The target is a winged helix-turn-helix transcriptional regulator from a Chloroflexota bacterium, with the sequence: MALPGPGGNGPGEAMAKNAADSPQPGGPPEARIAVGDLVVDRDRFRVTVAHDPAPLTYMEFEALYVIAEARGRVVAYDRIAEALWGGADDDYRARLAVLVSRIRSKLGPAAQHVQNVRQVGYRLAFVPA

The starting binder is a nanobody, numbered sequentially along its chain: EVQLVESGGGLVQAGGSLRLSCAASGFTVSRNAMGWYRQAPGKQRVVVASIGIGGYTNYPDSVKGRFTISRDNAKNTVYLQMNSLKPEDTAVYYCAKRSPWSPRSAAHWGQGTQVTVSS

Here is the predicted structure of the unmutated complex.
């Protein structure tokens, strides 16, 4: 279950794997973003790498989606923080870096598609193996 | 289609309170960054409250401690509680859906609600 959480610094829960949901997509095509074998499906709160679910938490999923929604454009660090936390406080860069590191760890080989554009922000773009 | 409808504005004496509402349709408020902005005559529209996807809030110093943004996900509605109002808070208040990758070009706005604070 991936309903928005209350305010504060509480962690999100990992999204449930596909046990209860039919595999057919119900949302519009732009709600599903594919970069190589990485698929981000916002309507189902589901991320797969080569069809295997990646166990992102709610906030990890939302951060990845914010980056992915730009369709290969760079999303500035403070814009990501504004989307996730309503603003960019003094420590937001460190908090964002930790969050992206956790995402990358869970994506395995697909982590290479989550790119840090130094001094600017993050993008999700295909990197050939 | 994305729609935002603000309500709750009006005339209030300094020191008073108002609660603004923003009913959203065409998207889910809890899955988007949302904000309240205001525009006084002859001034630029400026942010006065924001709430991120995770529920964290942010405020400029001019309203911090007086204004509170919140949302009711069941009603798909965003609120702005304004306390200790001052004449300088007089403005048209707008609710907005914010875009994280293009902060100005993809924002969706409501029609606005007038708040007038008399001294």

All structures and mutational effects described here are computational predictions, not measurements.

The first round introduces G54I in the binder's CDR2 with P100K and W101D in CDR3, and predicted binding is weaker. Neither this variant nor the starting design is placed reliably on the target, so contacts cannot explain the difference. The starting design is retained.

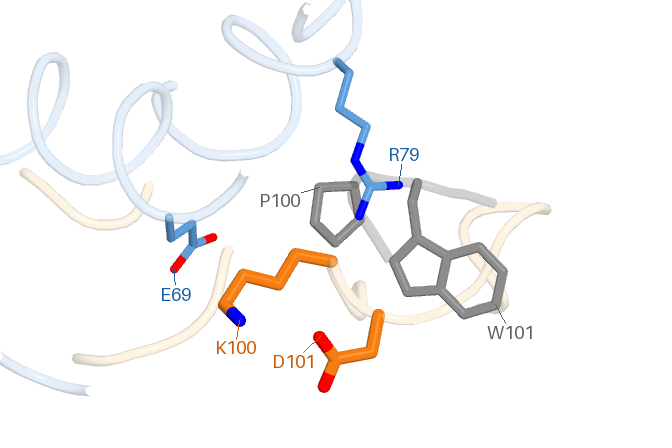
P100K and W101D near target E69 and R79, with the old binder overlaid on the new pose, old side chains in gray, new ones in orange and target residues in blue. The close-ups each come from a single predicted structure, whose polar contacts are dashed; only those that persist from model to model count as bonds in the text.

Made alone, P100I is predicted to boost binding. The nanobody now adopts a defined position, with I100 resting against target V66 and V75 and its backbone hydrogen-bonded to target R79. A branched hydrocarbon suits these valines and plausibly anchors CDR3. This becomes the best design so far.

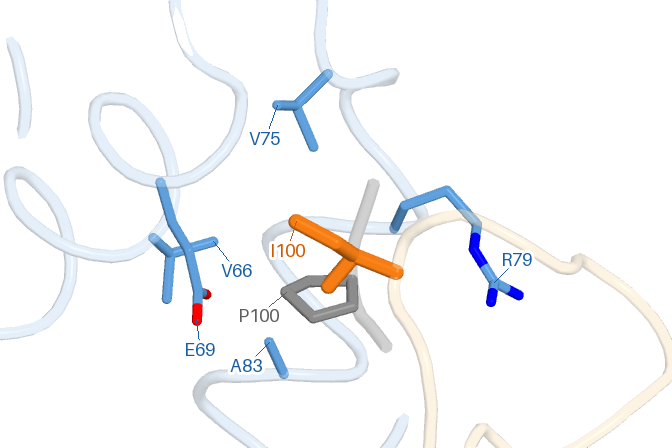
P100I among target V66, E69, V75, R79 and A83.

Next, R31K in CDR1 joins I100L and S102H, and predicted binding is much weaker. Binder R31 had lain against target R42, I100 against the valines, and S102 lightly against target R79; now no dependable pose remains. Although R31K and I100L are conservative, any of the three mutations could be responsible, and none is kept.

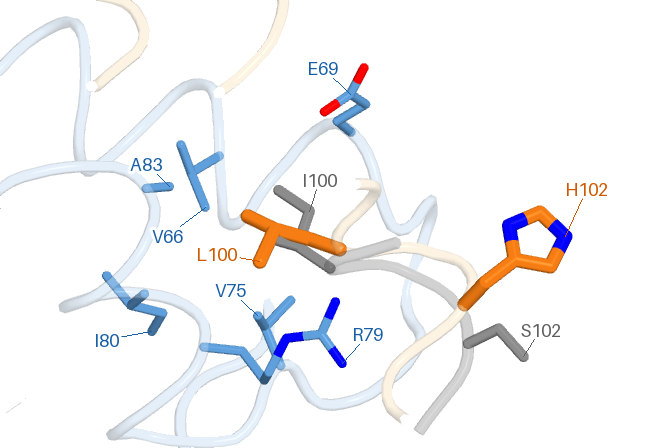
I100L and S102H beside target V66, E69, V75 and R79.

The combination of I53V, Y56R and I100D is predicted to be severely damaging and is discarded. In the best design so far, I53 packs against target E62 and A83, and Y56 against target W85. The variant's placement is uncertain. A carboxylate facing the target's valines is a plausible cause, though this round does not isolate it.

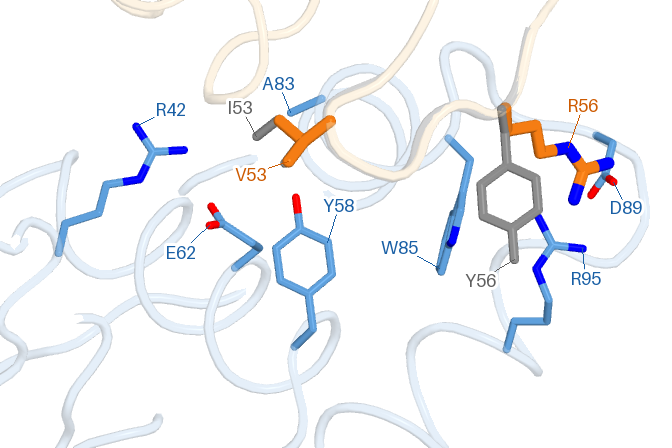
I53V and Y56R overlaid on the earlier pose, with target E62, A83, W85, D89 and R95.

Together, I53T, G54L and P103Y are predicted to diminish binding sharply. Beforehand, the backbone of binder residues 53 and 54 pairs with the target backbone across A83 and L84, while P103 grazes target R79. The variant lacks a credible pose, leaving the cause unresolved, and is set aside.

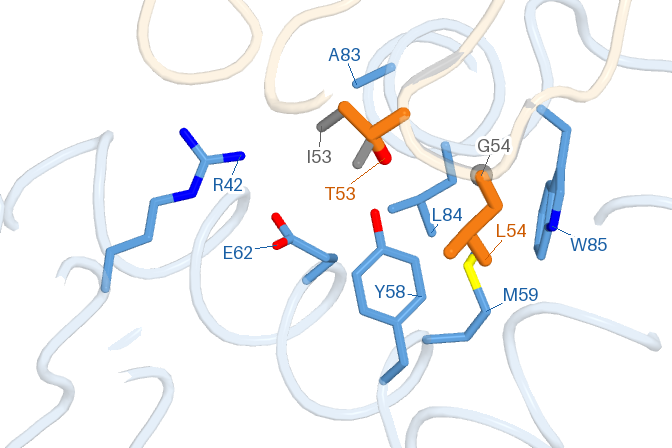
I53T and G54L superimposed on the earlier pose, near target Y58, M59, E62, A83 and L84.

With G54K, Y56H and T57L, all in CDR2, predicted binding is far weaker. The original residues supply a backbone hydrogen bond to target L84 and contact with target W85. A charged lysine and a smaller, more polar ring may suit this nonpolar patch poorly, but no reliable complex is available to confirm it. All three are dropped.

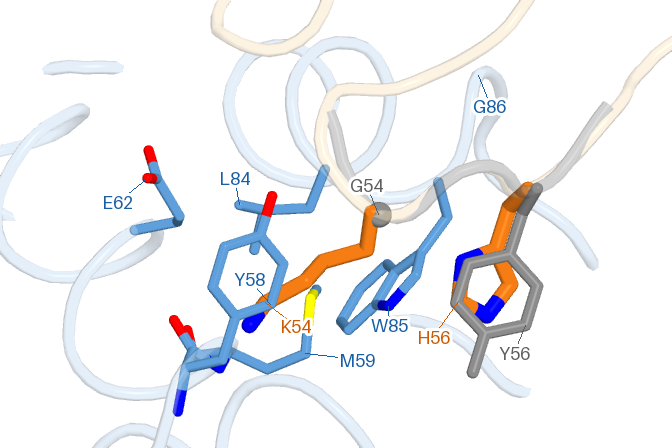
Y56H and G54K on the earlier pose, beside target Y58, M59, L84 and W85.

The single mutation R31P is predicted to be highly damaging and is rejected. Binder R31 both packs against target R42 and hydrogen-bonds to it through the backbone. Proline removes the long side chain and the amide hydrogen while constraining the loop, any of which could explain why the defined pose disappears.

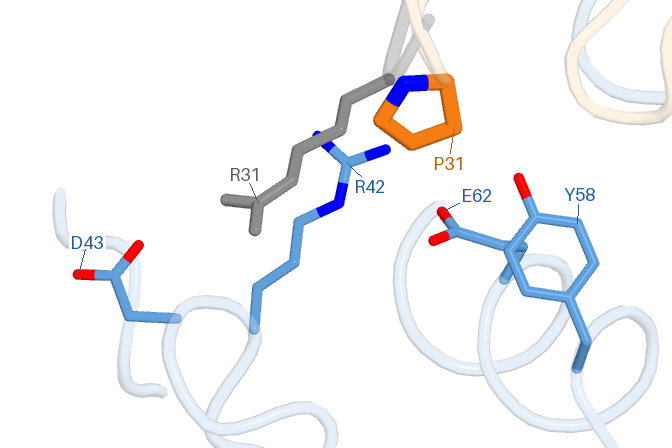
R31P placed on the earlier pose, with target R42, D43, Y58 and E62.

The following round combines Y56R with R104S and S105G, and predicted binding is stronger. As the binder shifts, R56 preserves the packing against target W85 and adds a salt bridge to target D89, despite the target's similarly charged R95 nearby. In CDR3, residue 104 still makes no consistent contact, G105 now brushes target R79, and W101 reaches target P6. Arginine's ability to lie along a ring while pairing with an acid may contribute, but the credit cannot be divided. All three mutations are carried forward.

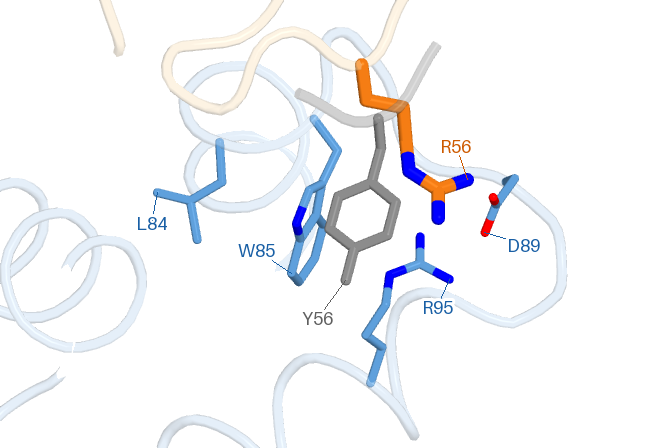
Y56R with target L84, W85, D89 and R95.

Adding S50T, R56W and I100D is predicted to diminish binding greatly. The affected contacts are the hydrogen bond from S50 to target G86, the new salt bridge, and the packing of I100 against target V66, V75 and R79. The variant cannot be positioned with confidence and is abandoned; I100D is again a suspect.

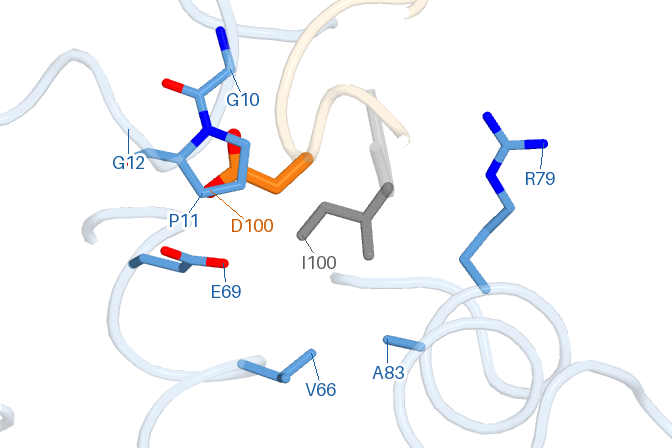
I100D overlaid on the earlier pose, near target V66, E69, R79 and A83.

Predicted binding is weaker after N58T in CDR2. Asparagine lies across target G86 and G87, whereas threonine touches only G87. The shorter, branched side chain seems to cover this loop less well, so the binder keeps N58.

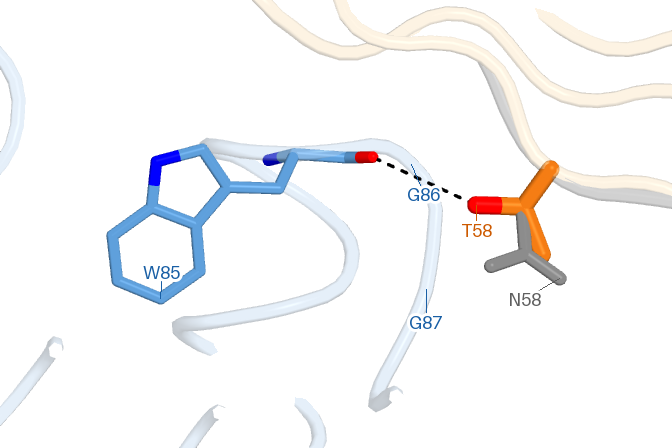
N58T beside target W85, G86 and G87.

In CDR3, P103Q is predicted to be tolerated, with essentially no change. A glancing contact with target R79 becomes a backbone hydrogen bond, while binder W101 loses touch with target P6. These effects may offset each other, and the best design so far retains proline.

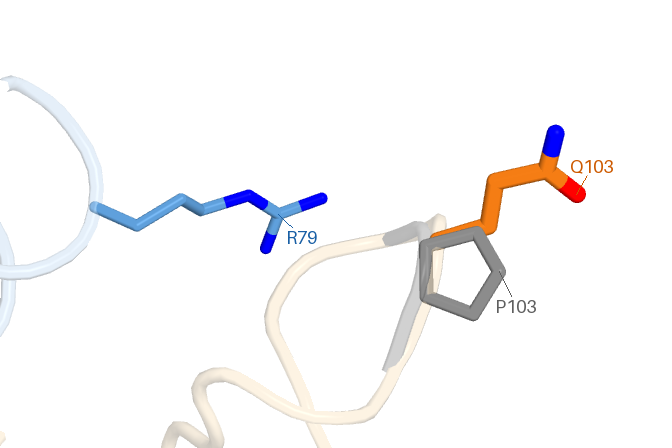
P103Q and target R79, with the old binder overlaid on the new pose.

Tested by itself, I100D is predicted to be severely damaging. The packing against target V66, V75 and R79 gives way to an uncertain placement, probably because burying a charge against valines costs hydration without adequate return. This mutation could therefore account for both earlier losses that included it, although its companions may also have mattered. Isoleucine stays.

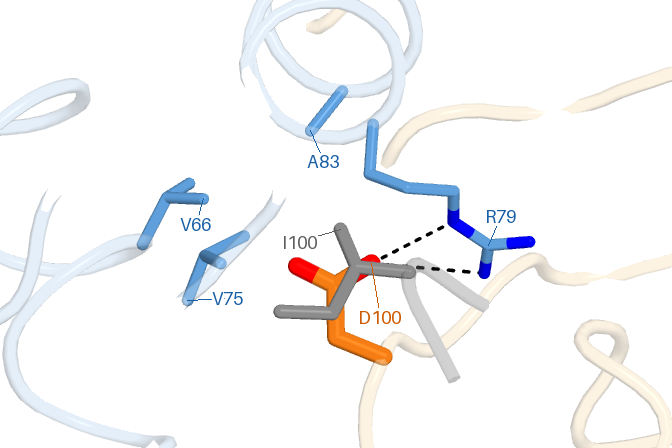
I100D among target V66, V75, R79 and A83.

On its own, G54I is predicted to be advantageous. The backbone hydrogen bond to target L84 survives, and the new side chain meets target Y58, M59 and W85, apparently filling a hydrophobic space that glycine leaves empty. Its presence in the weaker first-round variant shows how companion mutations or a different background can conceal a useful change. I54 joins the best design so far.

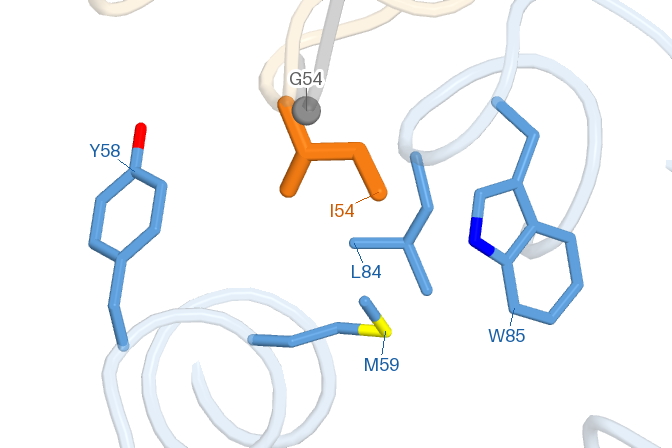
G54I with target Y58, M59, L84 and W85.

When R31F, I100G and P103S are introduced together, predicted binding is much weaker and they are discarded. Before mutation, R31 engages target R42 and F45, I100 rests on target V75 and R79, and the P103 backbone bonds to that same arginine. Afterwards no trustworthy pose emerges. Lost packing and a more flexible CDR3 are reasonable explanations, but cannot be separated from the CDR1 change.

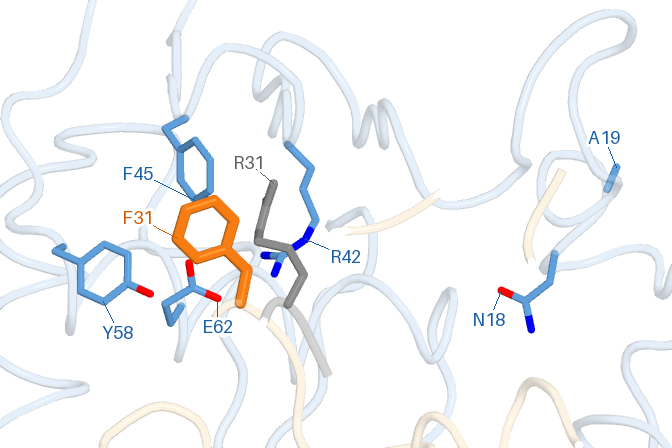
R31F near target R42, F45, Y58 and E62.

At the base of CDR3, R98L is predicted to diminish binding drastically. Arginine forms a salt bridge with target E82 that leucine cannot reproduce, and the variant has no well-defined placement. The charge pair appears important for holding the binder in position, so R98 remains.

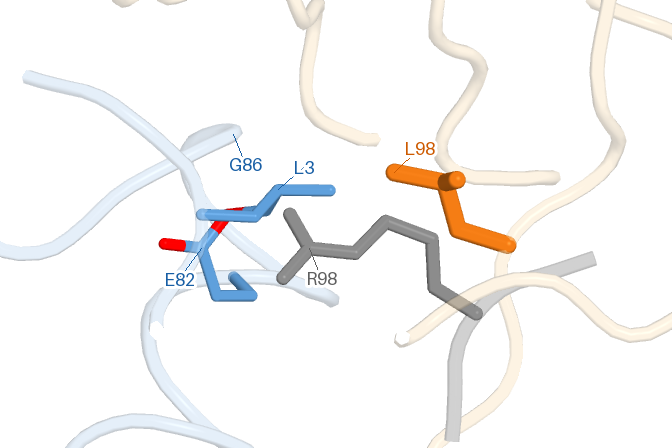
R98L with target L3, E82 and G86.

The CDR2 mutation S50Q leaves predicted binding weaker. Like serine, glutamine packs against target G86 and hydrogen-bonds to its backbone, but the binder moves and its S99 gains a backbone bond to target R79. The contacts do not explain the loss, though the longer side chain may fit less comfortably. Serine is kept.

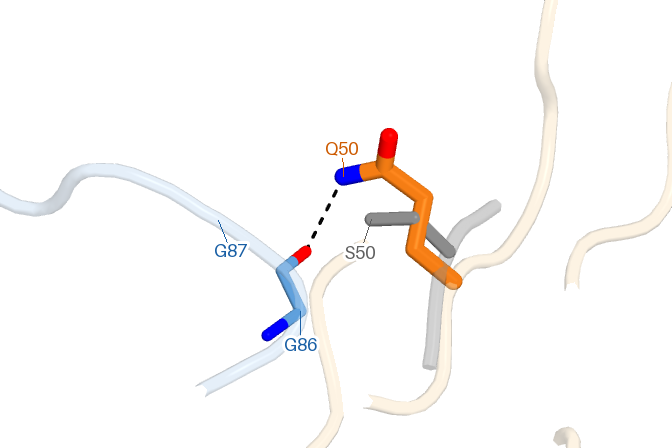
S50Q beside target G86 and G87.

The CDR3 mutation W101F is predicted to boost binding and is adopted. Phenylalanine lies against target A70 and R73, as tryptophan did, while the pose adjusts. The smaller ring may seat more easily, but the unchanged partners offer no clear explanation.

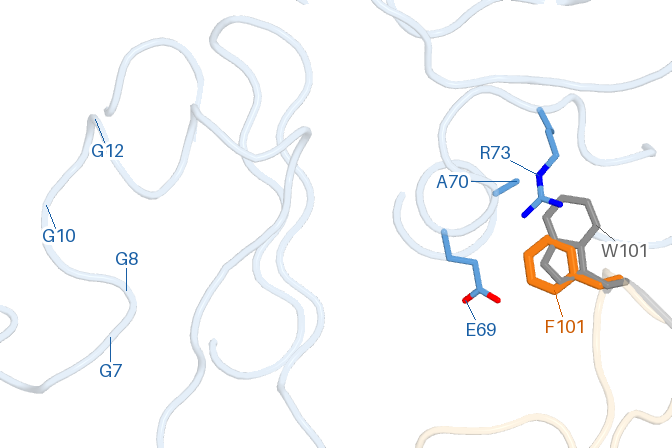
W101F near target E69, A70 and R73.

The best design overall carries G54I, Y56R, P100I, W101F, R104S and S105G, and its predicted binding is far stronger than that of the starting nanobody, with a confidently modelled interface. Its sequence is: EVQLVESGGGLVQAGGSLRLSCAASGFTVSRNAMGWYRQAPGKQRVVVASIGIIGRTNYPDSVKGRFTISRDNAKNTVYLQMNSLKPEDTAVYYCAKRSIFSPSGAAHWGQGTQVTVSS

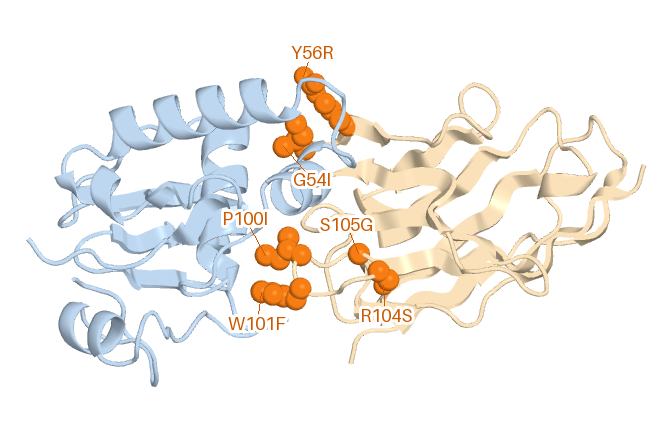
The final complex, with the target in pale blue, the binder in pale orange and side chains that differ from the start as orange spheres.

Against this target, the predictions favor hydrophobic anchors in both CDR2 and CDR3. Isoleucine at binder position 100 ends up against target E69, V75 and R79, with phenylalanine preferred over tryptophan beside it at 101. In CDR2, I53 and I54 pair their backbones with the target's A83–L84 segment, and the I54 side chain covers target Y58, M59 and L84.

Around these anchors, the predictions favor specific polar residues. Binder R98 pairs with target E82, while R31 lies against target R42 and F45 and, in the final model, forms a salt bridge with target E62. A small serine at 50 and asparagine at 58 suit the target's G86–G87 loop. Binder R56 stays against target W85, although its benefit is never isolated and its bridge to D89 is absent from the final model. The changes to avoid are chiefly aspartate at 100, proline at 31 and leucine in place of the charge at 98, and to a lesser degree glutamine at 50 and threonine at 58.